The starting design is a 73-residue minibinder with several strands and a C-terminal helix. Its target is a bacterial fluoroacetyl-CoA thioesterase, against which it has no well-defined position.

Target: MKNKLQEGMFVEKRIQTTQEMAASRFHESSPRVLSTPSLITFVQTTCADLMAPFLEKGEMAVSTRIEMNHLASTPIGMTVTIKAEIIKIEDKRIYFKVEAFDEVEKIASGYNDMYIIDEERFERGIKRKLTGVKKNHSGY

Starting design: EEEIEVEEEDDHVSVSYVVPDEDGDKFYLLEMDVYHPDGDNFPIIVRFYYDYDNADVMEILEKLLKYAFKLLQ

The predicted pose of the binder on its target:
Amino acid sequence: MKNKLQEGMFVEKRIQTTQEMAASRFHESSPRVLSTPSLITFVQTTCADLMAPFLEKGEMAVSTRIEMNHLASTPIGMTVTIKAEIIKIEDKRIYFKVEAFDEVEKIASGYNDMYIIDEERFERGIKRKLTGVKKNHSGY
Amino acid sequence: EEEIEVEEEDDHVSVSYVVPDEDGDKFYLLEMDVYHPDGDNFPIIVRFYYDYDNADVMEILEKLLKYAFKLLQ
């Protein structure tokens, strides 16, 4: 069995956190910490990176559902490790179990459900919407 | 034209990113459910509605999380 996604496949990705990834602060004196949106994006890209070598030409992977427990805050400057494992495959739906760690502790756990789509069809639909909205908004 | 819709439920806040079309109908792009903490867990569920370029996802998620966290304070 060659070149197919399989349950039990996993990936580990380390990401250095930087100031651009920091959450908004309630008080300016508060420490800068990794934002939840950045963490979610790291999960998405980590899973997509695992899938990429196994996709056919013209296919791409997108998230359809992410469920995440954000368990602890991470000071900016620390390294985050994302661990993702394929736990179920149903045709074009790929289900990941995910965990995240900083240098001190586990900071998140959850699931990322991915779907394999036709890239050209998806891109055409999105481009029509984005181009139409921007042109209309600019007035003339 | 973009807007954030908020719905409060007993155990979570649902925050949606919505774009109206030319007919005034709502087109939901992304929805996020932020649950009240249960012990150390702070569950967040994000659902994507297929009509968007992945390049915009992070910016939208940041907006939604800011609104959701503000409401849970």

All structures and outcomes here are computed, and none has been tested experimentally. Each variant is built on the incumbent, the best design so far, and compared with it. Residues belong to the binder unless identified as the target's.

What does I44H/V46Y/F48K/D53V do? It changes three hydrophobic residues in the fourth strand and a loop aspartate, none with a known partner.

Prediction: Affinity is computed to be lower, and the binder remains unplaced. Polar groups on this strand may weaken the fold.

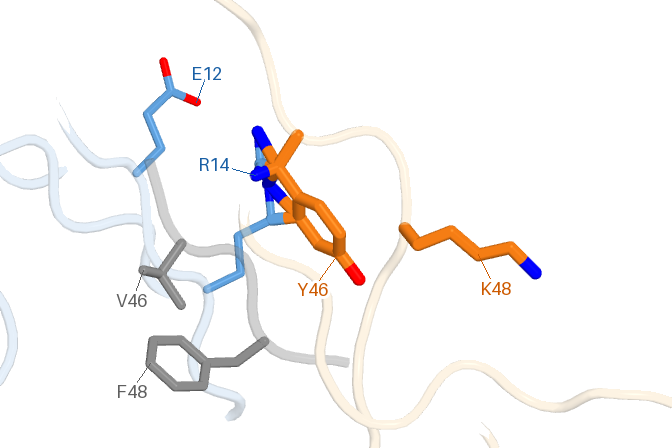
F48K and V46Y near target E12 and R14, designs overlaid; old side chains are gray, new ones orange and target residues blue. Dashes in these pictures mark polar contacts in a single prediction; the text goes by what most predictions agree on, which may be fewer bonds.

How does the starting helix respond to M58A/E62A/L65P/F69M, at four positions without established contacts?

Prediction: The variant underperforms in silico and has no reliable pose. Proline lacks the backbone NH that a helix needs, making L65P a suspect.

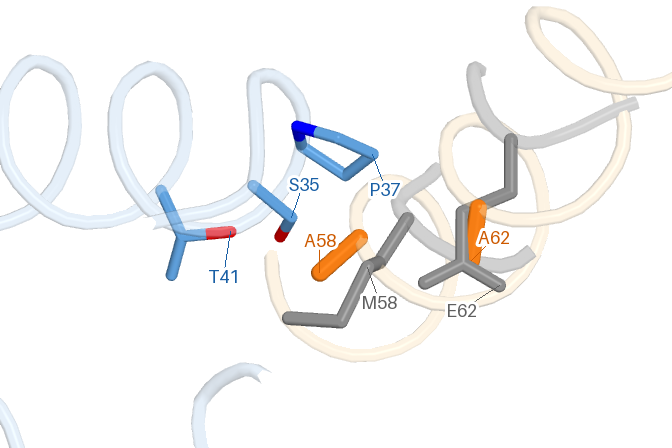
M58A and E62A with target S35, P37 and T41.

What about D40N/V46I, which removes a loop charge and adds a methyl group to the fourth strand? Neither old residue has a defined partner.

Prediction: Predicted affinity is lower. No interface emerges that could explain why.

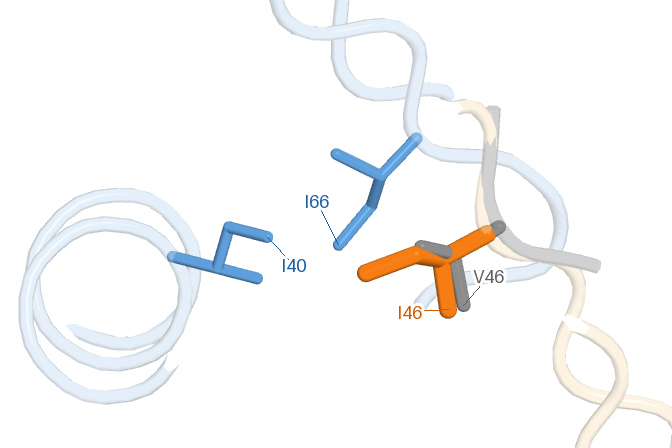
V46I with target I40 and I66.

How does F48Q/D56E fare, trading a strand aromatic for an amide and lengthening a helix acid, both without known contacts?

Prediction: The pair is computed to be unfavorable. The pose stays uncertain, though losing a large hydrophobic side chain is a plausible cost.

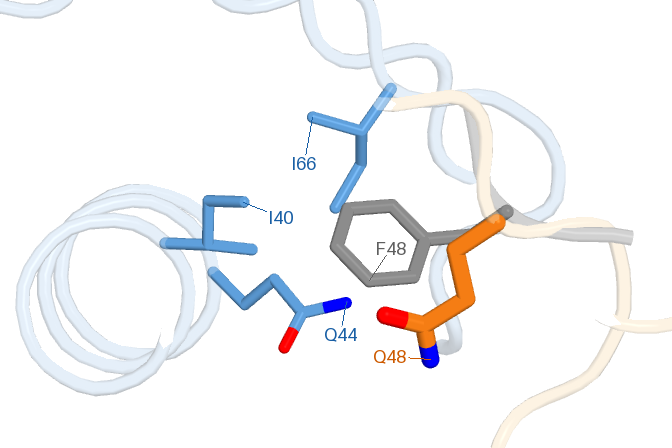
F48Q near target I40, Q44 and I66, designs overlaid.

What follows from F27H/Y50R, which puts more polar residues in place of two aromatics, in the third strand and a loop? Neither has an assigned contact.

Prediction: This variant also underperforms in silico. Without a dependable pose, the cause is unclear.

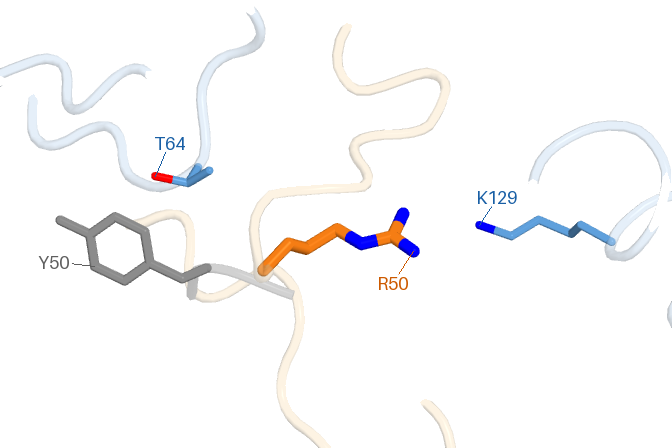
Y50R near target T64 and K129, designs overlaid.

And I45L/Y52F/M58I/K66Y? These span the fourth strand, the following loop and the helix, all at sites whose partners are unknown.

Prediction: Predicted affinity drops. The added hydrophobic character produces no settled interface.

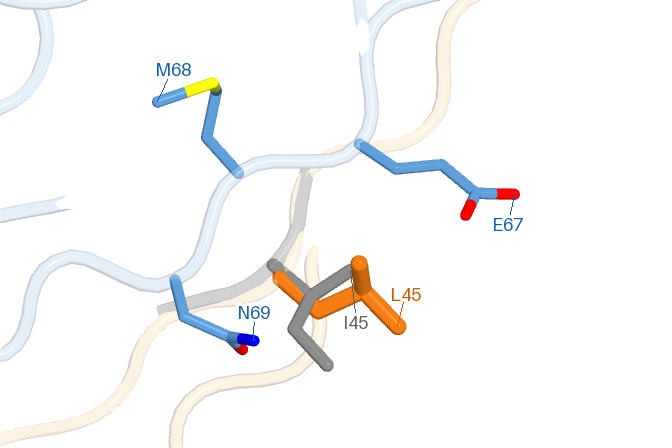
I45L near target E67, M68 and N69, designs overlaid.

What is the effect of N41A/I44V/V57D/L61Y, which trims a loop and a strand residue and adds polar groups to the helix, again without contacts to go on?

Prediction: The set is computed to be unfavorable, and the binder is still adrift. Aspartate may suit a hydrophobic helix position poorly.

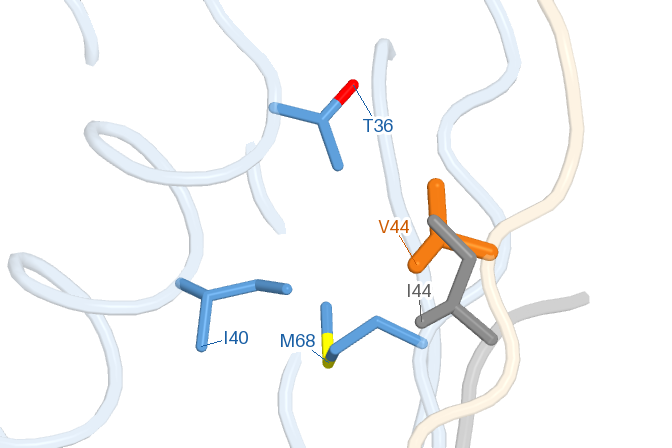
I44V with target T36, I40 and M68.

How does I44V/M58H/L61Y/L65N compare? It repeats two of those mutations and makes two more helix positions polar, neither with a known partner.

Prediction: Predicted affinity is lower, with no trustworthy pose. Replacing three nonpolar residues may spoil one face of the helix.

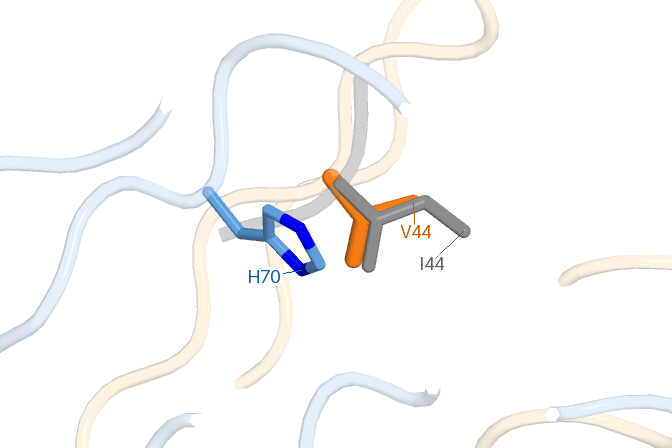
I44V near target H70, designs overlaid.

What comes of F42L/Y52W/E62D/L65M? It shrinks a strand residue, enlarges a loop aromatic, shortens a helix acid and swaps a helix leucine for flexible methionine, all without established contacts.

Prediction: Predicted affinity is far higher, and this variant becomes the incumbent. The binder now has a defined pose. L42 makes a backbone hydrogen bond with target H70, pairing the fourth strand with a target strand, while D62 and M65 rest against the target's helical P37. W52 finds no lasting partner. The new side chains may let strand and helix dock together, but no single mutation can take the credit.

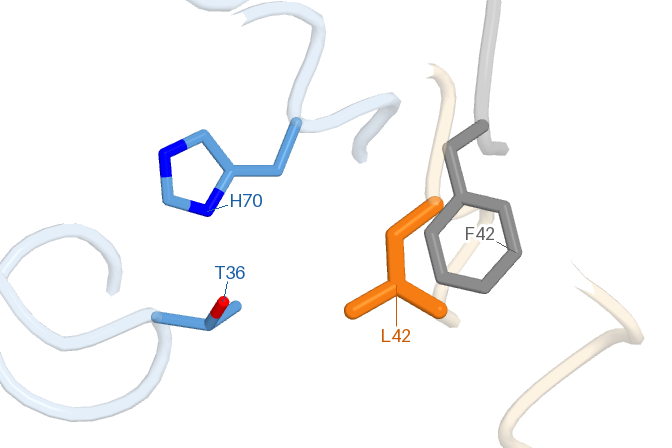
F42L with target T36 and H70.

What happens with four large aromatics, F27W/D40W/V57F/D62F? F27 lies against target K129 and D62 against target P37. D40 grazes target H70, L71 and A72, and V57 brushes target T41 and Q44.

Prediction: The variant underperforms badly in silico. The defined pose disappears, perhaps because so much bulk cannot fit at the interface.

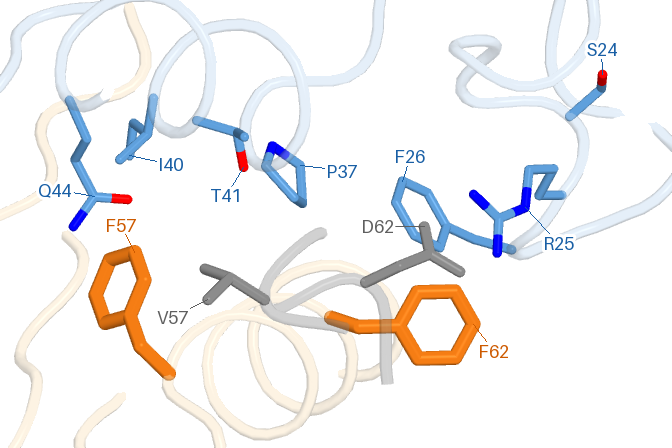
D62F and V57F with target residues including F26, P37, T41 and Q44.

Where does L42S/I45V/D51F/F69E lead? L42 pairs with target H70, and I45 lies on target R65 and E67. D51 touches target V62 and F122, and F69 meets target R25.

Prediction: Predicted affinity is far lower, and the binder loses its placement. Serine could make the same backbone bond as leucine, so the loss may instead reflect reduced hydrophobic packing or the new ring at 51.

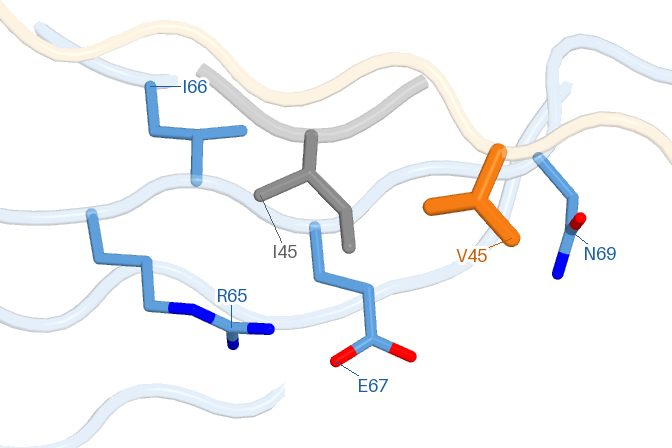
I45V near target R65, I66, E67 and N69, overlaid on the earlier pose.

How does R47D/Y50R play out? R47, on the paired strand, sits near the like charge of target R65, and Y50 rests on target F122 and I126.

Prediction: The pair outperforms in silico and is carried forward. D47 forms a salt bridge with target R65, and N41 gains a hydrogen bond to target N69, although I45 leaves target R65 and F69 leaves target R25. R50 ends up near another positive charge, target K129, and was part of an earlier losing pair. Turning repulsion into attraction at 47 is therefore the likelier benefit.

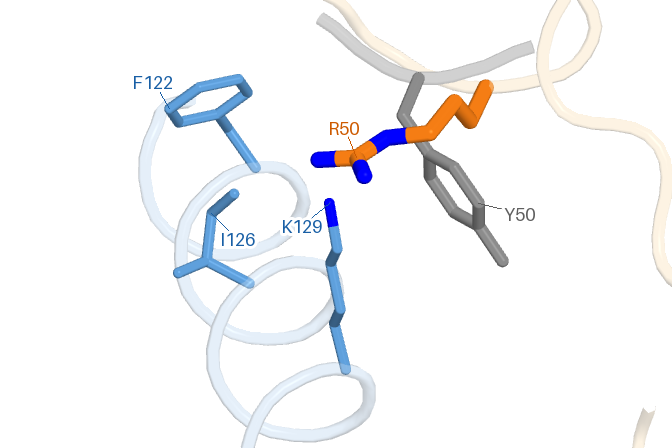
Y50R with target F122, I126 and K129.

What does N41H/P43Y/V57L/Y67K bring? N41 hydrogen-bonds to target N69 and touches target L71. P43 only skims target M68 and N69, V57 skims target T41 and Q44, and Y67 has no regular partner.

Prediction: Predicted affinity is higher, giving a new incumbent. H41 keeps the asparagine's contacts, Y43 lies across target E67 and N69 and hydrogen-bonds to the glutamate, and L57 reaches target T41. K67 stays free. Elsewhere, F27 gains target I126 and L130, while D51 loses a salt bridge to target R121. Replacing proline probably regularizes the strand, and leucine may fill space that valine left open.

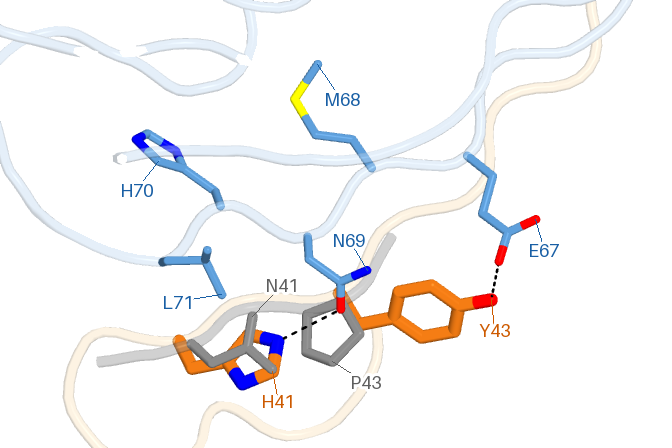
N41H and P43Y with the target stretch from E67 to L71.

What difference does N54M/M65F make to the helix? N54 lightly touches target T41, Q44 and T45, and M65 sits on target P37.

Prediction: Predicted affinity is about the same, so the incumbent stays. M54 settles on target T45 and F65 covers target T36 and P37, but the pose shifts and F27 loses target I126. These gains and losses may cancel.

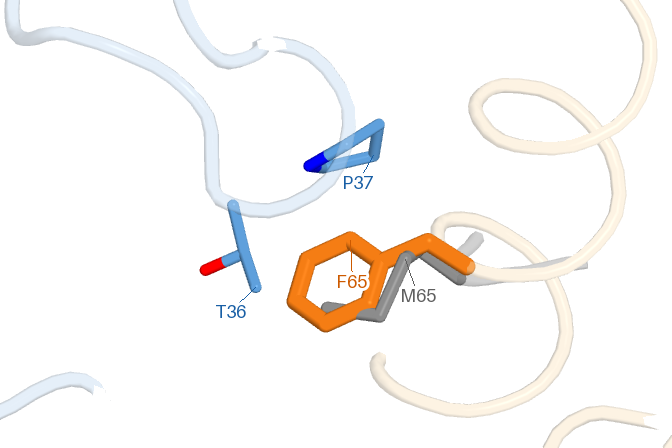
M65F with target T36 and P37.

How does L29A/V46I/D51A/M58L do? L29, in the third strand, has no steady partner, and V46 shares a backbone hydrogen bond with target I66. D51 touches target F122, and M58 lies on target S38 and T41.

Prediction: The set is computed to be favorable and becomes the incumbent. I46 keeps the backbone bond and reaches target I40, while L58 adds target P37 to the methionine's partners. A29 stays off the target, A51 only grazes it, and F27 loses target I126 and L130. Closer hydrophobic packing on the target helix is a plausible reason. V46I was in a losing pair earlier, so any benefit may require a binder that is already docked.

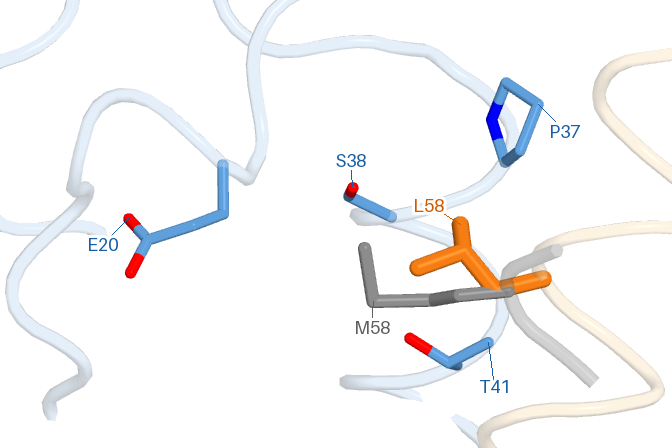
M58L with target E20, P37, S38 and T41.

What results from W52E/K66N? W52 has no consistent partner, and K66, on the helix, just reaches target S24.

Prediction: The pair is computed to be roughly neutral and is not kept. E52 meets target G125 and I126, N66 hydrogen-bonds to target S24, and D53 forms a salt bridge with target K129, while F48 loses target R65. The new polar contacts may barely repay the cost of displacing water.

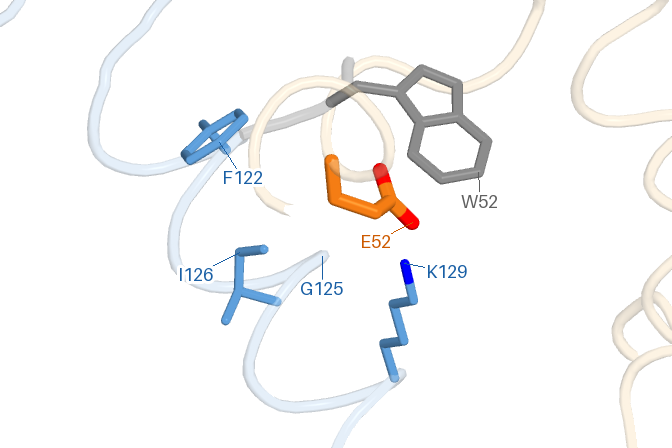
W52E near target F122, G125, I126 and K129, designs overlaid.

And F27Y/Y43E/I44V/D47R? F27 now lacks a steady contact. Y43 hydrogen-bonds to target E67, I44 pairs through its backbone with target M68, and D47 holds the salt bridge to target R65.

Prediction: Predicted affinity is lower. The pose shifts, with Y27 touching target K129 and V44 keeping its backbone bond while touching target I40. E43 now faces target E67, and R47 faces target R65. These two like-charge pairings are the likely cost, consistent with the earlier gain that included R47D.

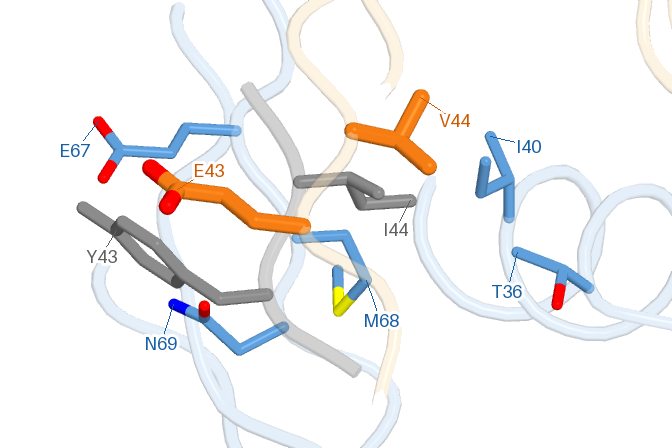
I44V and Y43E with target T36, I40, E67, M68 and N69.

What is the outcome of I44P/F48L/N54Q/L61A? I44 pairs with target M68, and F48 pairs with target T64 while covering target S63 through I66. N54 brushes the target helix, and L61 sits on target P37 and I40.

Prediction: The set is computed to be strongly unfavorable, and no clear pose survives. Proline cannot donate a backbone hydrogen bond, so it probably disrupts strand pairing. Smaller residues at 48 and 61 may also leave gaps.

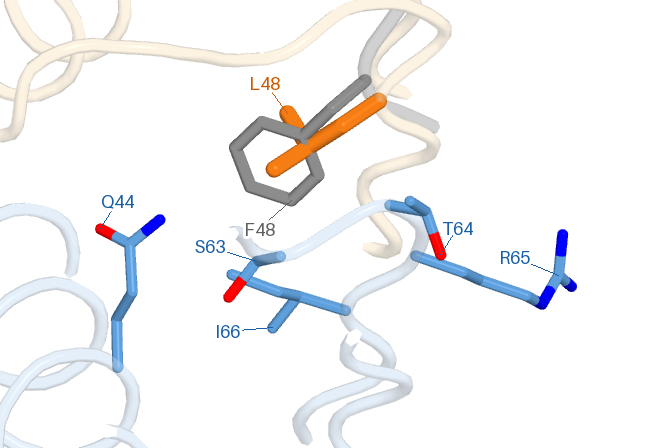
F48L with target Q44 and S63 through I66.

How do two previously tried mutations behave together, as W52E/N54M? W52 is unpartnered, and N54 grazes target T41, Q44 and T45.

Prediction: The variant performs on a par with the incumbent in silico and is set aside. E52 again meets target G125 and I126, and M54 lies on target Q44, V62 and S63. Meanwhile Y43 loses target E67 and F48 loses target R65, so contacts seem to be traded without net gain.

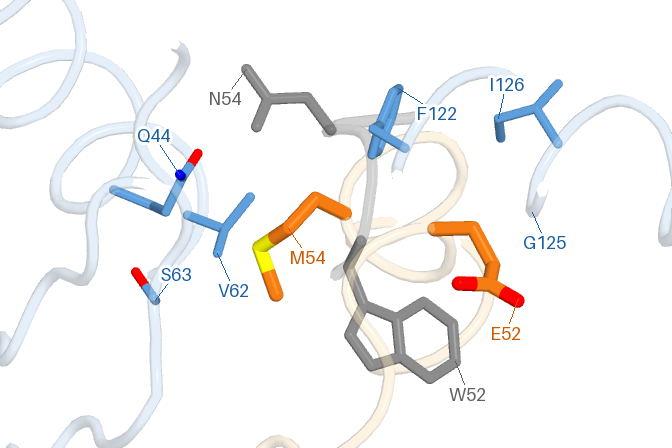
N54M and W52E near target Q44, V62, S63, F122, G125 and I126, designs overlaid.

The best design overall carries F42L/Y52W/E62D/L65M, R47D/Y50R, N41H/P43Y/V57L/Y67K and L29A/V46I/D51A/M58L. Its predicted affinity is far higher than the starting design's, and its modelled interface is well defined.

Final design: EEEIEVEEEDDHVSVSYVVPDEDGDKFYALEMDVYHPDGDHLYIIIDFYRAWDNADLLEILDKLMKKAFKLLQ

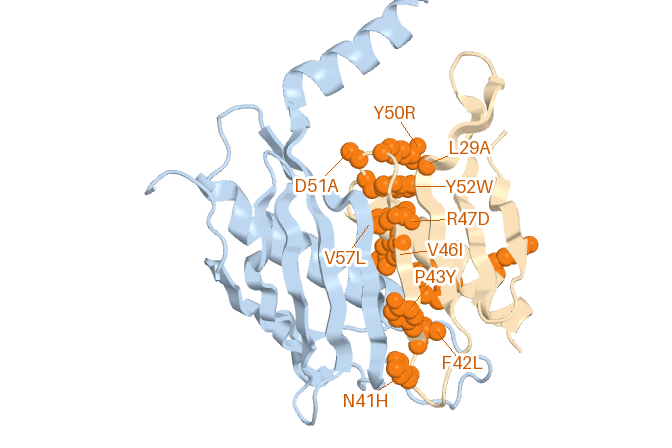
The final complex, with the target pale blue, the binder pale orange and side chains that differ from the start as orange spheres.

For this target, the predictions favor a binder that pairs with its strand and covers the neighboring helix. L42, I44, I46 and F48 make backbone hydrogen bonds with target H70, M68, I66 and T64, respectively, and the favored side chains there are hydrophobic, with a large one at 48. The intervening positions suit the target's polar face: an acid at 47 for target R65, isoleucine at 45 and tyrosine at 43 over target E67, and a hydrogen-bonding residue at 41 for target N69.

On the binder's helix, the predictions favor leucines at 57, 58 and 61, a short aspartate at 62 and methionine or a similar hydrophobe at 65, together covering target T36, P37, S38, I40 and T41. Extra contacts from 52, 54 and 66 bring no clear computed gain. Since the mutations came in groups, these preferences are inferences. They argue against proline in the paired strand or helix, like charges opposite target R65 and E67, several new bulky aromatics at once, and small or polar replacements for the central hydrophobic residues.